# Shaping a minibinder against dUTPase

A phenylalanine sits on a loop of deoxyuridine 5'-triphosphate nucleotidohydrolase (dUTPase), amid a hydrophobic patch bordered by charged side chains. This patch is the target site for an 87-residue helical minibinder.

Target sequence: MPCSEETPAISPSKRARPAEEGSMQLRFARLSEHATAPTRGSARAAGYDLYSAYDYTIPPMEKAVVKTDIQIALPSGCYGRVAPRSGLAAKHFIDVGAGVIDEDYRGNVGVVLFNFGKEKFEVKKGDRIAQLICERIFYPEIEEVQDLDDTERGSGGFGSTGKN

Starting binder: GPIERLAQRLAPMFRASPEYLSIAQRYNALFEETGDDPDEAARRLRAQDPEAGEWIENLIRHLRRFFGYNERDLREFFRRLRDRLRQ

Structure prediction before any mutation:
């Protein structure tokens, strides 16, 4: 019987691959030479550091959308939450606008920074500006019903039987 | 809600700076004195301390411009911030 099989070489690949079902990988690609790869400070850190691809000056009481020049592929069943880093908030009065990155988003990851301080805030290329947290969620189908069951925290408190 | 969450995020920033905390405490006293009137409290603070008052007025403008806060939202925000700074 002829042996015609070609055994695929198993090798590390720098090429993008389709995500496997149930994969727990955060994949990324650089959109420009200015991008810095996301990093974790430890294997169990809650989020991945996001880095600015460019320089920005954010005047007092203004905002900016800071580009990372990365695109990501979140693990199946996750969304990405853009969250603050504590040093930025405490030292410079910078708030990170709450950001939700949908599982299928493939655009440039942007970070909204609000400057609440009295002084301008300088962002330099390569600065750590936020963290990305991969959070597991459910995608339930939406069902309209006529009535909902009551709960302890519902509109009417304990034992309510009405919609009021 | 969203307003309370912003106050929660900003309260540590005020606490981290003696200057910002002092401004907030003085503003909070005026806020209560005026019957929880954000703009009148800011005007009074400006009369006492022009830089502090201007900064609070700019904060109010920032909340209106970027967060879409109306008068009720501003009252809720400053009430929540005050309460958290007193904890």
């Amino acid at each position: 019987m002829p042996c015609s099989e070609e055994t695929p070489a198993i090798s590390p690949s720098k090429r993008a691959r389709p995500a496997e079902e149930g994969s727990m990988q955060l994949r990324f690609a650089r959109l420009s030479e200015h991008a810095t790869a996301p990093t974790r400070g430890s294997a169990r850190a809650a989020g991945y550091d996001l880095y600015s691809a460019y320089d920005y000056t954010i005047p007092p009481m203004e905002k900016a959308v800071v580009k990372t020049d990365i695109q990501i592929a979140l693990p199946s069943g996750c969304y990405g939450r853009v969250a603050p880093r504590s040093g930025l908030a405490a030292k410079h009065f910078i708030d990170v606008g709450a950001g939700v990155i949908d599982e299928d988003y493939r655009g440039n990851v942007g970070v909204v920074l609000f400057n609440f301080g009295k002084e301008k805030f300088e962002v330099k290329k390569g600065d750590r500006i936020a963290q990305l947290i991969c959070e597991r969620i459910f995608y339930p189908e939406i069902e309209e019903v006529q009535d909902l069951d009551d709960t302890e925290r519902g509109s009417g408190g304990f034992g309510s039987t009405g919609k009021n | 809600g969203p307003i309370e969450r912003l106050a929660q995020r900003l309260a540590p920033m005020f606490r981290a700076s003696p200057e910002y905390l002092s401004i907030a405490q003085r503003y909070n006293a005026l806020f209560e004195e005026t019957g929880d009137d954000p703009d009148e409290a800011a005007r009074r603070l400006r009369a006492q301390d022009p830089e502090a008052g201007e900064w609070i007025e700019n904060l109010i403008r920032h909340l209106r411009r970027f967060f879409g806060y109306n008068e009720r939202d501003l009252r809720e925000f400053f009430r929540r911030l005050r309460d958290r700074l007193r904890q």

All structures and outcomes here are computed predictions, not measurements.

That phenylalanine is the target's F116, and its hydrophobic neighbours include M61, F93 and F114. The binder meets them with helices 1, 2 and 4, while forming salt bridges to the target's E62, D95 and K118. Each trial mutates the working design, meaning the best so far, and is compared with it.

## Trial 1: L6K and Y20W

Problem: Is the L6K/Y20W variant predicted to bind the target more strongly?

Solution: No, it is predicted to bind more weakly. Originally, L6 on helix 1 grazes target D95, while Y20 on helix 2 rests against target F93 and K118 and hydrogen-bonds to the K118 backbone. The variant cannot be placed reliably, so contacts cannot explain the loss.

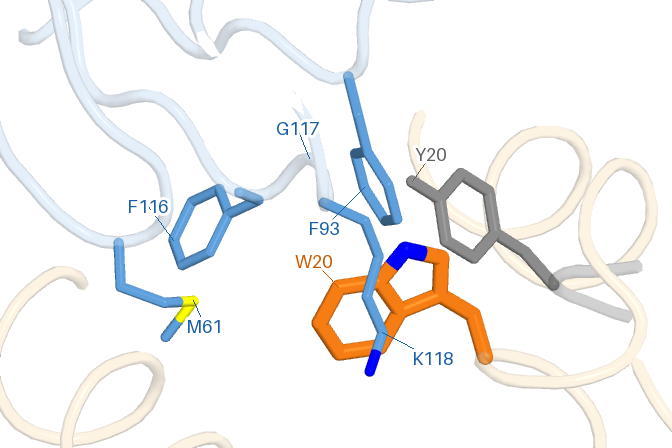
Y20W, with the old side chain gray, the new one orange, and target residues including F93 and K118 blue. In every panel, a dashed line is a polar contact in that particular model; the text counts only contacts that most of the models share.

## Trial 2: F14W and N58Y

Problem: Does the modelled F14W/N58Y variant hold the target more tightly?

Solution: Seemingly not; its predicted grip loosens sharply. F14 on helix 1 originally meets target F93, and N58 on helix 4 brushes target M61. The larger replacements may crowd the interface, but no dependable pose confirms this.

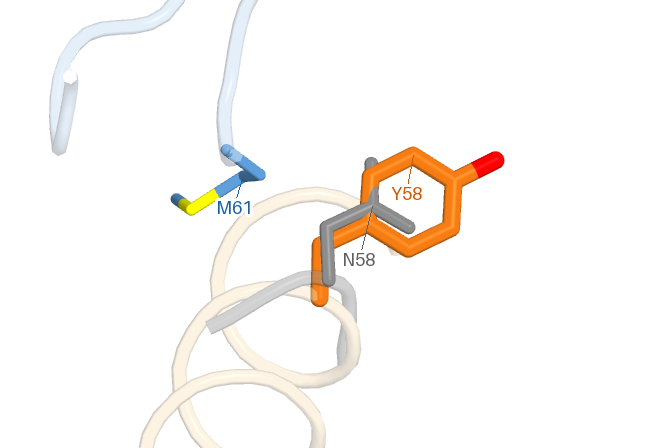
N58Y beside target M61.

## Trial 3: L6D

Problem: Is the L6D variant expected to be a stronger binder?

Solution: No, it is a weaker one in the prediction. Its placement is uncertain, but the original leucine lies near target D95, so repulsion between two aspartates is a plausible cause.

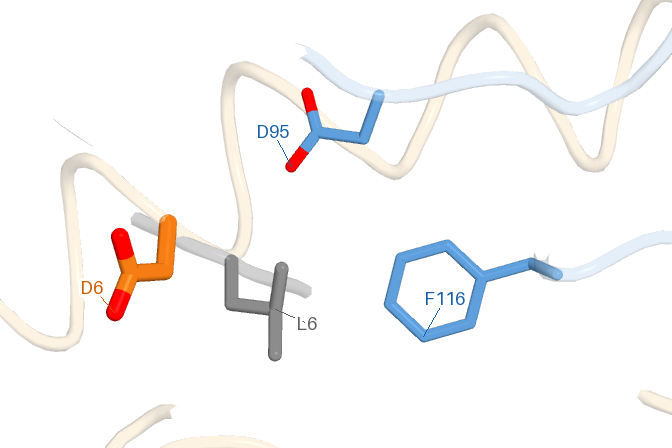
L6D with target D95 and F116.

## Trial 4: L59F

Problem: Is the L59F variant predicted to bind more strongly?

Solution: Yes, predicted binding strengthens. Like the leucine, F59 on helix 4 lies against target M61 and F116, and the binder's L63 now reaches F116 too. The larger ring probably fills this hydrophobic space more fully. L59F enters the working design.

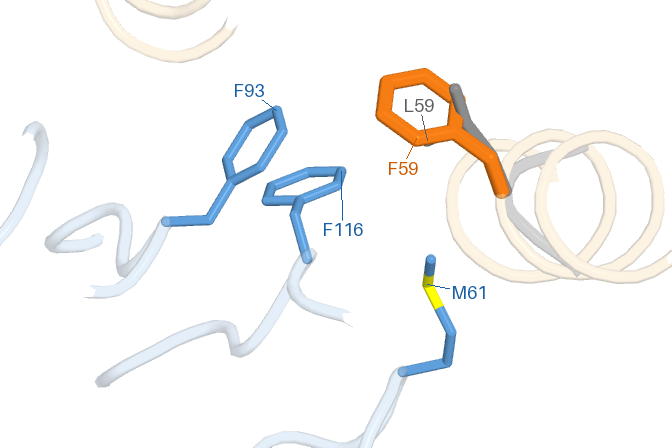
L59F with target M61, F93 and F116.

## Trial 5: E51W and F66Y

Problem: Does the modelled E51W/F66Y variant hold on more tightly?

Solution: Seemingly not; its computed grip loosens. On the working design's helix 4, E51 forms a salt bridge with target K118, and F66 leans on target E62, K63 and F114. The variant has no trustworthy pose. Either the lost charge or the added hydroxyl could be responsible.

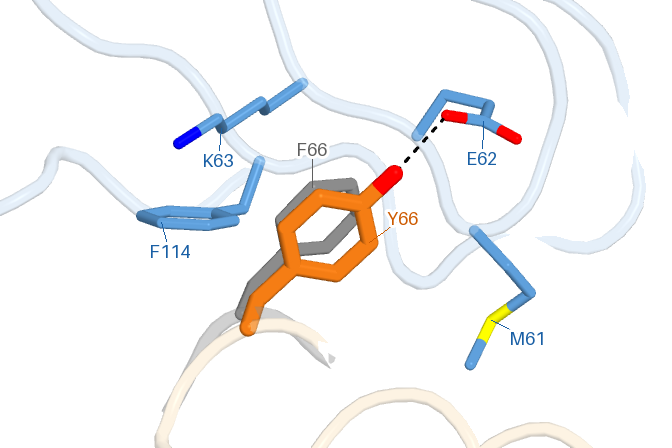
F66Y with target M61, E62, K63 and F114.

## Trial 6: N58I and H62Y

Problem: Is the N58I/H62Y variant expected to be a stronger binder?

Solution: No, it is predicted to be far weaker. Beforehand, N58 skims target M61, while H62, also on helix 4, hydrogen-bonds to that residue's backbone and contacts target M61, E62, F114 and F116. Tyrosine may be too bulky here, though the variant's placement is unresolved and neither mutation is tested alone.

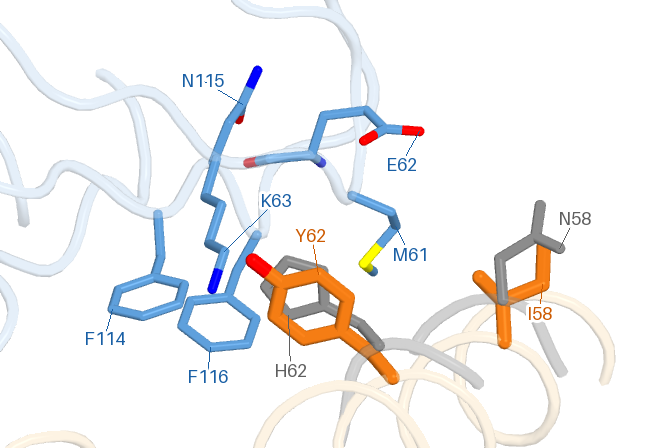
H62Y and N58I with target M61, E62, F114 and F116.

## Trial 7: L6K and W55Y

Problem: Is the L6K/W55Y variant predicted to bind more strongly?

Solution: Yes, the prediction improves. K6 turns leucine's glancing contact with target D95 into a salt bridge. On helix 4, Y55 gives up tryptophan's contact with target F93 but keeps those with M61 and K118, plus the hydrogen bond to the F116 backbone. Charge pairing or a better-fitting ring could explain the gain. Both mutations join the working design.

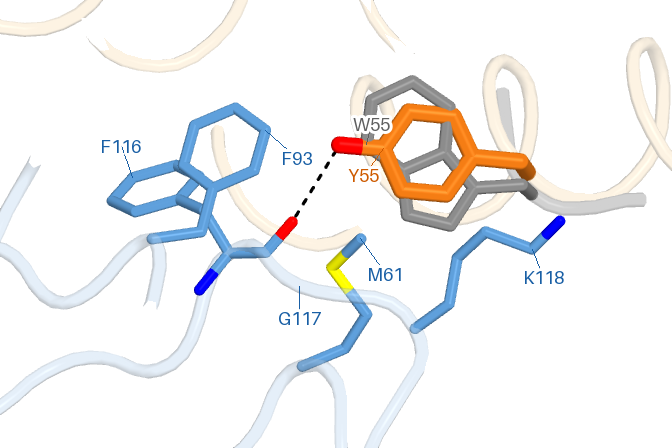
W55Y with target M61, F93, F116 and K118.

## Trial 8: R9Q and M13S

Problem: Does the modelled R9Q/M13S variant grip more tightly?

Solution: Seemingly not; its predicted hold is far looser. On helix 1, R9 ordinarily pairs with target D95, and M13 covers target A89, F93 and D95. No reliable pose emerges, but removing a positive charge and a hydrophobic side chain together plausibly undermines this helix's attachment.

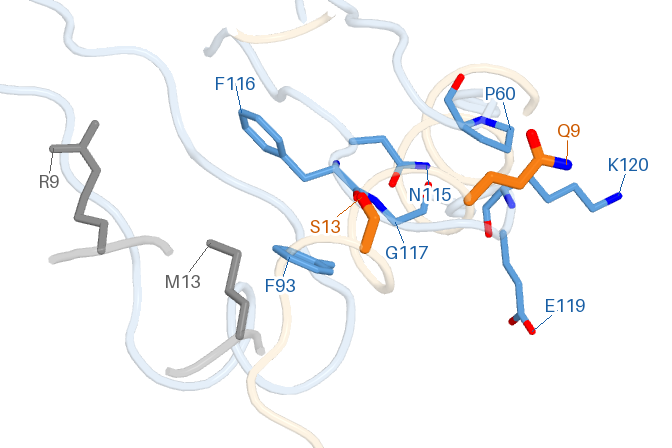
M13S and R9Q, overlaid on the earlier design's pose, with target residues including F93 and F116.

## Trial 9: K6L and E57Q

Problem: Is the K6L/E57Q variant expected to be a stronger binder?

Solution: No, it is predicted to bind about as well. Position 6 loses its salt bridge to target D95, and position 57 on helix 4 has no consistent target contact either way. Binder E51 gains a salt bridge to target K118, while binder N58 leaves target M61. These shifts may offset each other, and the working design stays.

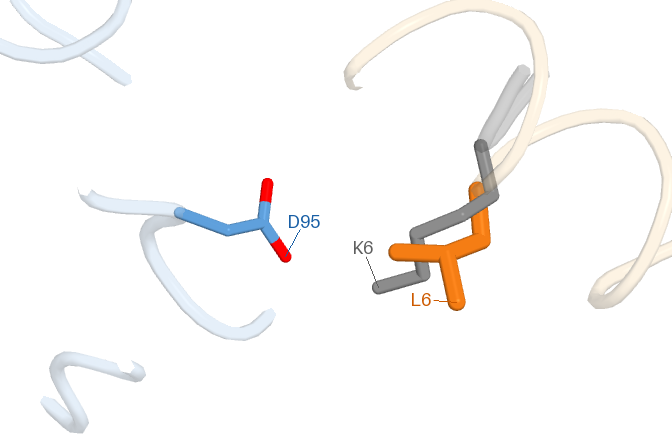
K6L beside target D95.

## Trial 10: S17L and H62M

Problem: Is the S17L/H62M variant predicted to bind more strongly?

Solution: Yes, computed binding is stronger. In a binder loop, S17 makes no lasting target contact, whereas L17 settles against target A90, K91 and F93. Binder M62 keeps histidine's contacts with target M61 and F116, exchanging the backbone hydrogen bond and E62 contact for F114 and N115.

Elsewhere, binder R9 gains a hydrogen bond to the backbone of target V96, binder Y20 and E51 add contacts with target G117 and K118 respectively, and binder L63 leaves target F116. Broader hydrophobic coverage probably helps, though neither mutation can be credited alone. Both are carried forward.

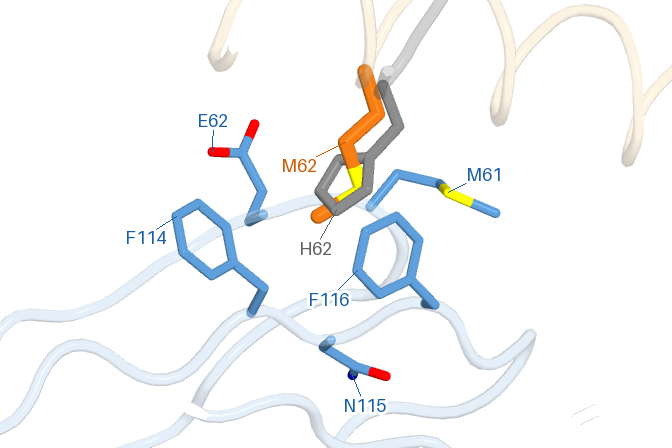
H62M with target M61, E62, F114, N115 and F116.

## Trial 11: M13R

Problem: Does the modelled M13R variant hold on more tightly?

Solution: Seemingly not; its predicted grip weakens greatly, and its position becomes uncertain. Although target D95 offers a nearby negative charge, the methionine also covers target A89 and F93, a nonpolar surface that likely suits arginine poorly.

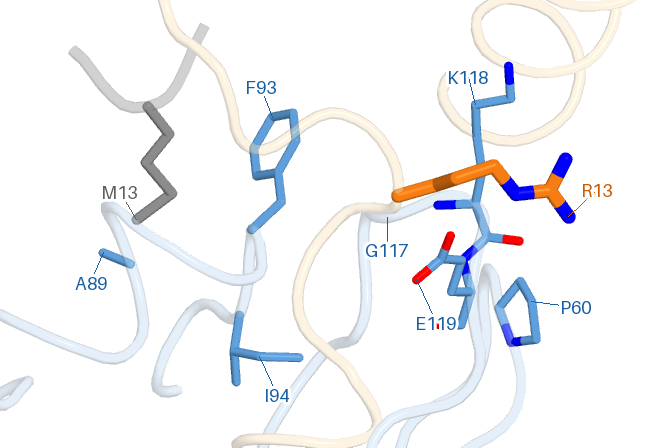
M13R, overlaid on the earlier design's pose, with target residues including A89, F93 and I94.

## Trial 12: F59Y and F66V

Problem: Is the F59Y/F66V variant expected to be a stronger binder?

Solution: No, it is predicted to be much weaker. Y59 still meets target M61 and F116, but V66 retains only F114, losing E62 and K63. Binder R9 and A16 also lose their respective links to target V96 and A90. Valine's short reach is a likely cause, though tyrosine's hydroxyl may contribute.

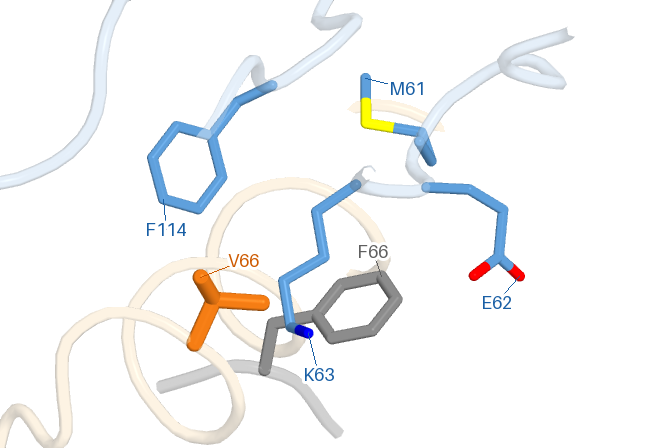
F66V with target M61, E62, K63 and F114.

## Trial 13: R9Y and F66T

Problem: Is the R9Y/F66T variant predicted to bind more strongly?

Solution: No, predicted binding weakens. Y9 loses arginine's salt bridge to target D95 and hydrogen bond to V96. T66 keeps target F114 but misses E62 and K63. Binder M62 picks up target E62, apparently too little to compensate.

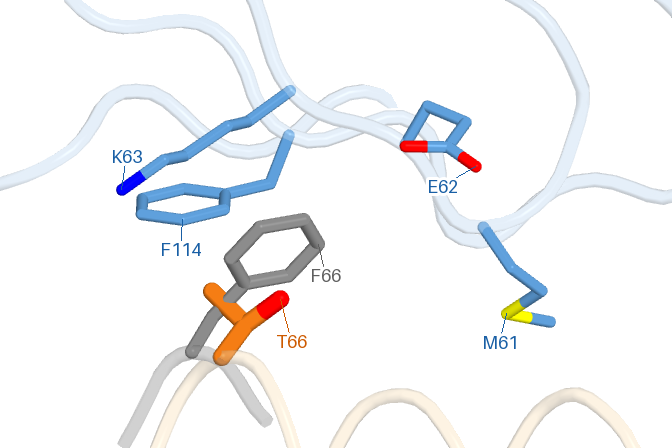
F66T with target M61, E62, K63 and F114.

## Trial 14: F59W and F66M

Problem: Does the modelled F59W/F66M variant grip more tightly?

Solution: Seemingly not; its computed hold is much looser. The two binder phenylalanines together cover target M61, E62, K63, F114 and F116, and their replacements cannot be located with confidence. Tryptophan may be too large, or flexible methionine a poor substitute for a flat ring.

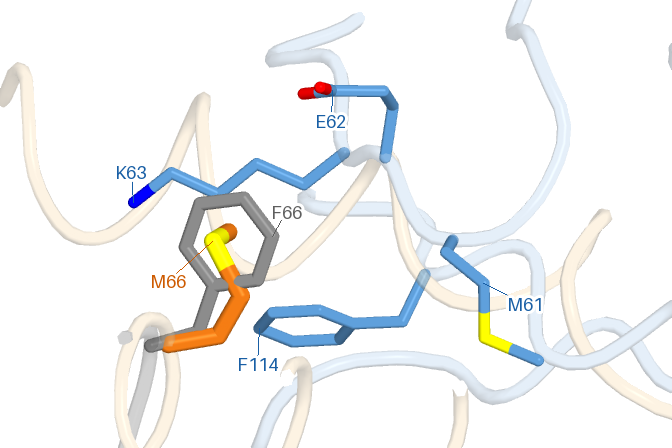
F66M, overlaid on the earlier design's pose, with target M61, E62, K63 and F114.

## Trial 15: K6L

Problem: Is the K6L variant expected to be a stronger binder?

Solution: No, it is predicted to bind about as well, so K6 stays. The salt bridge to target D95 fades to a faint contact, and binder R9, E51 and N58 lose contacts with target V96, K118 and M61 respectively. Since this costs so little, W55Y probably drives the gain in trial 7, although the surrounding design has since changed.

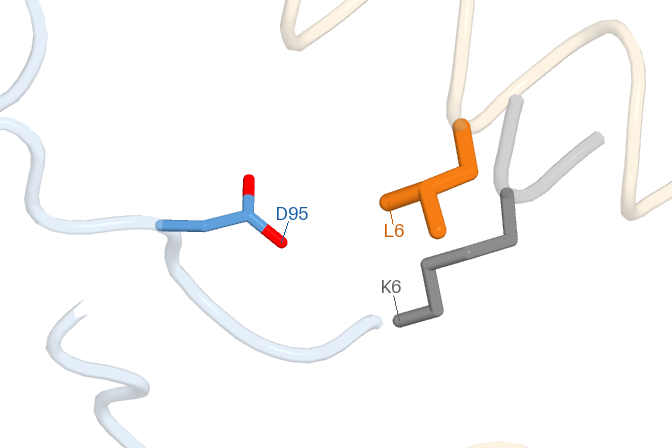
K6L with target D95.

## The design with L6K, S17L, W55Y, L59F and H62M

The working design from trial 10 is the best overall. It is predicted to bind far better than the start, with a confidently modelled interface.

Final binder: GPIERKAQRLAPMFRALPEYLSIAQRYNALFEETGDDPDEAARRLRAQDPEAGEYIENFIRMLRRFFGYNERDLREFFRRLRDRLRQ

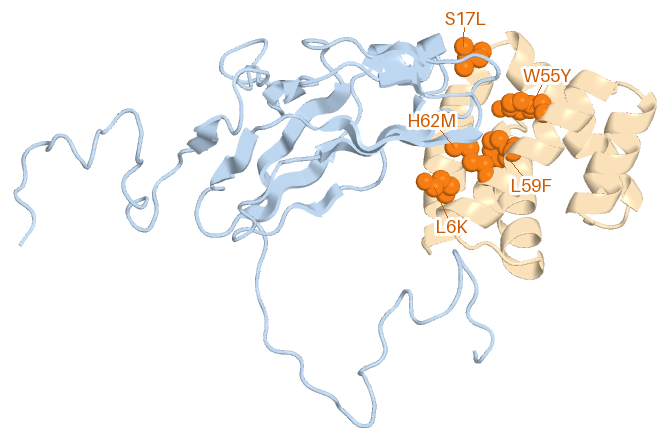
The whole final complex, with the target pale blue, the binder pale orange and the mutated side chains as orange spheres.

## What this target wants

The predictions favor close hydrophobic coverage of target M61, F114 and F116. The binder supplies it through phenylalanines at 59, 66 and 67, leucine at 10, methionine at 62 and tyrosine at 55. Around target F93, they favor nonpolar side chains such as binder M13, F14 and L17, alongside Y20. Binder Y20 and Y55 also hydrogen-bond to the target's backbone.

At the edges, the favored design matches charges: binder R9 with target D95, binder E19 and E51 with target K118, and binder R65 with target E62. Lysine and leucine serve about equally at binder position 6.

The clearest things to avoid in the binder are aspartate at 6 and arginine at 13. Every variant replacing R9 or F66, or enlarging the rings of F14, Y20 or F59, is also predicted to bind more weakly, but those mutations come in pairs, so their individual costs remain uncertain.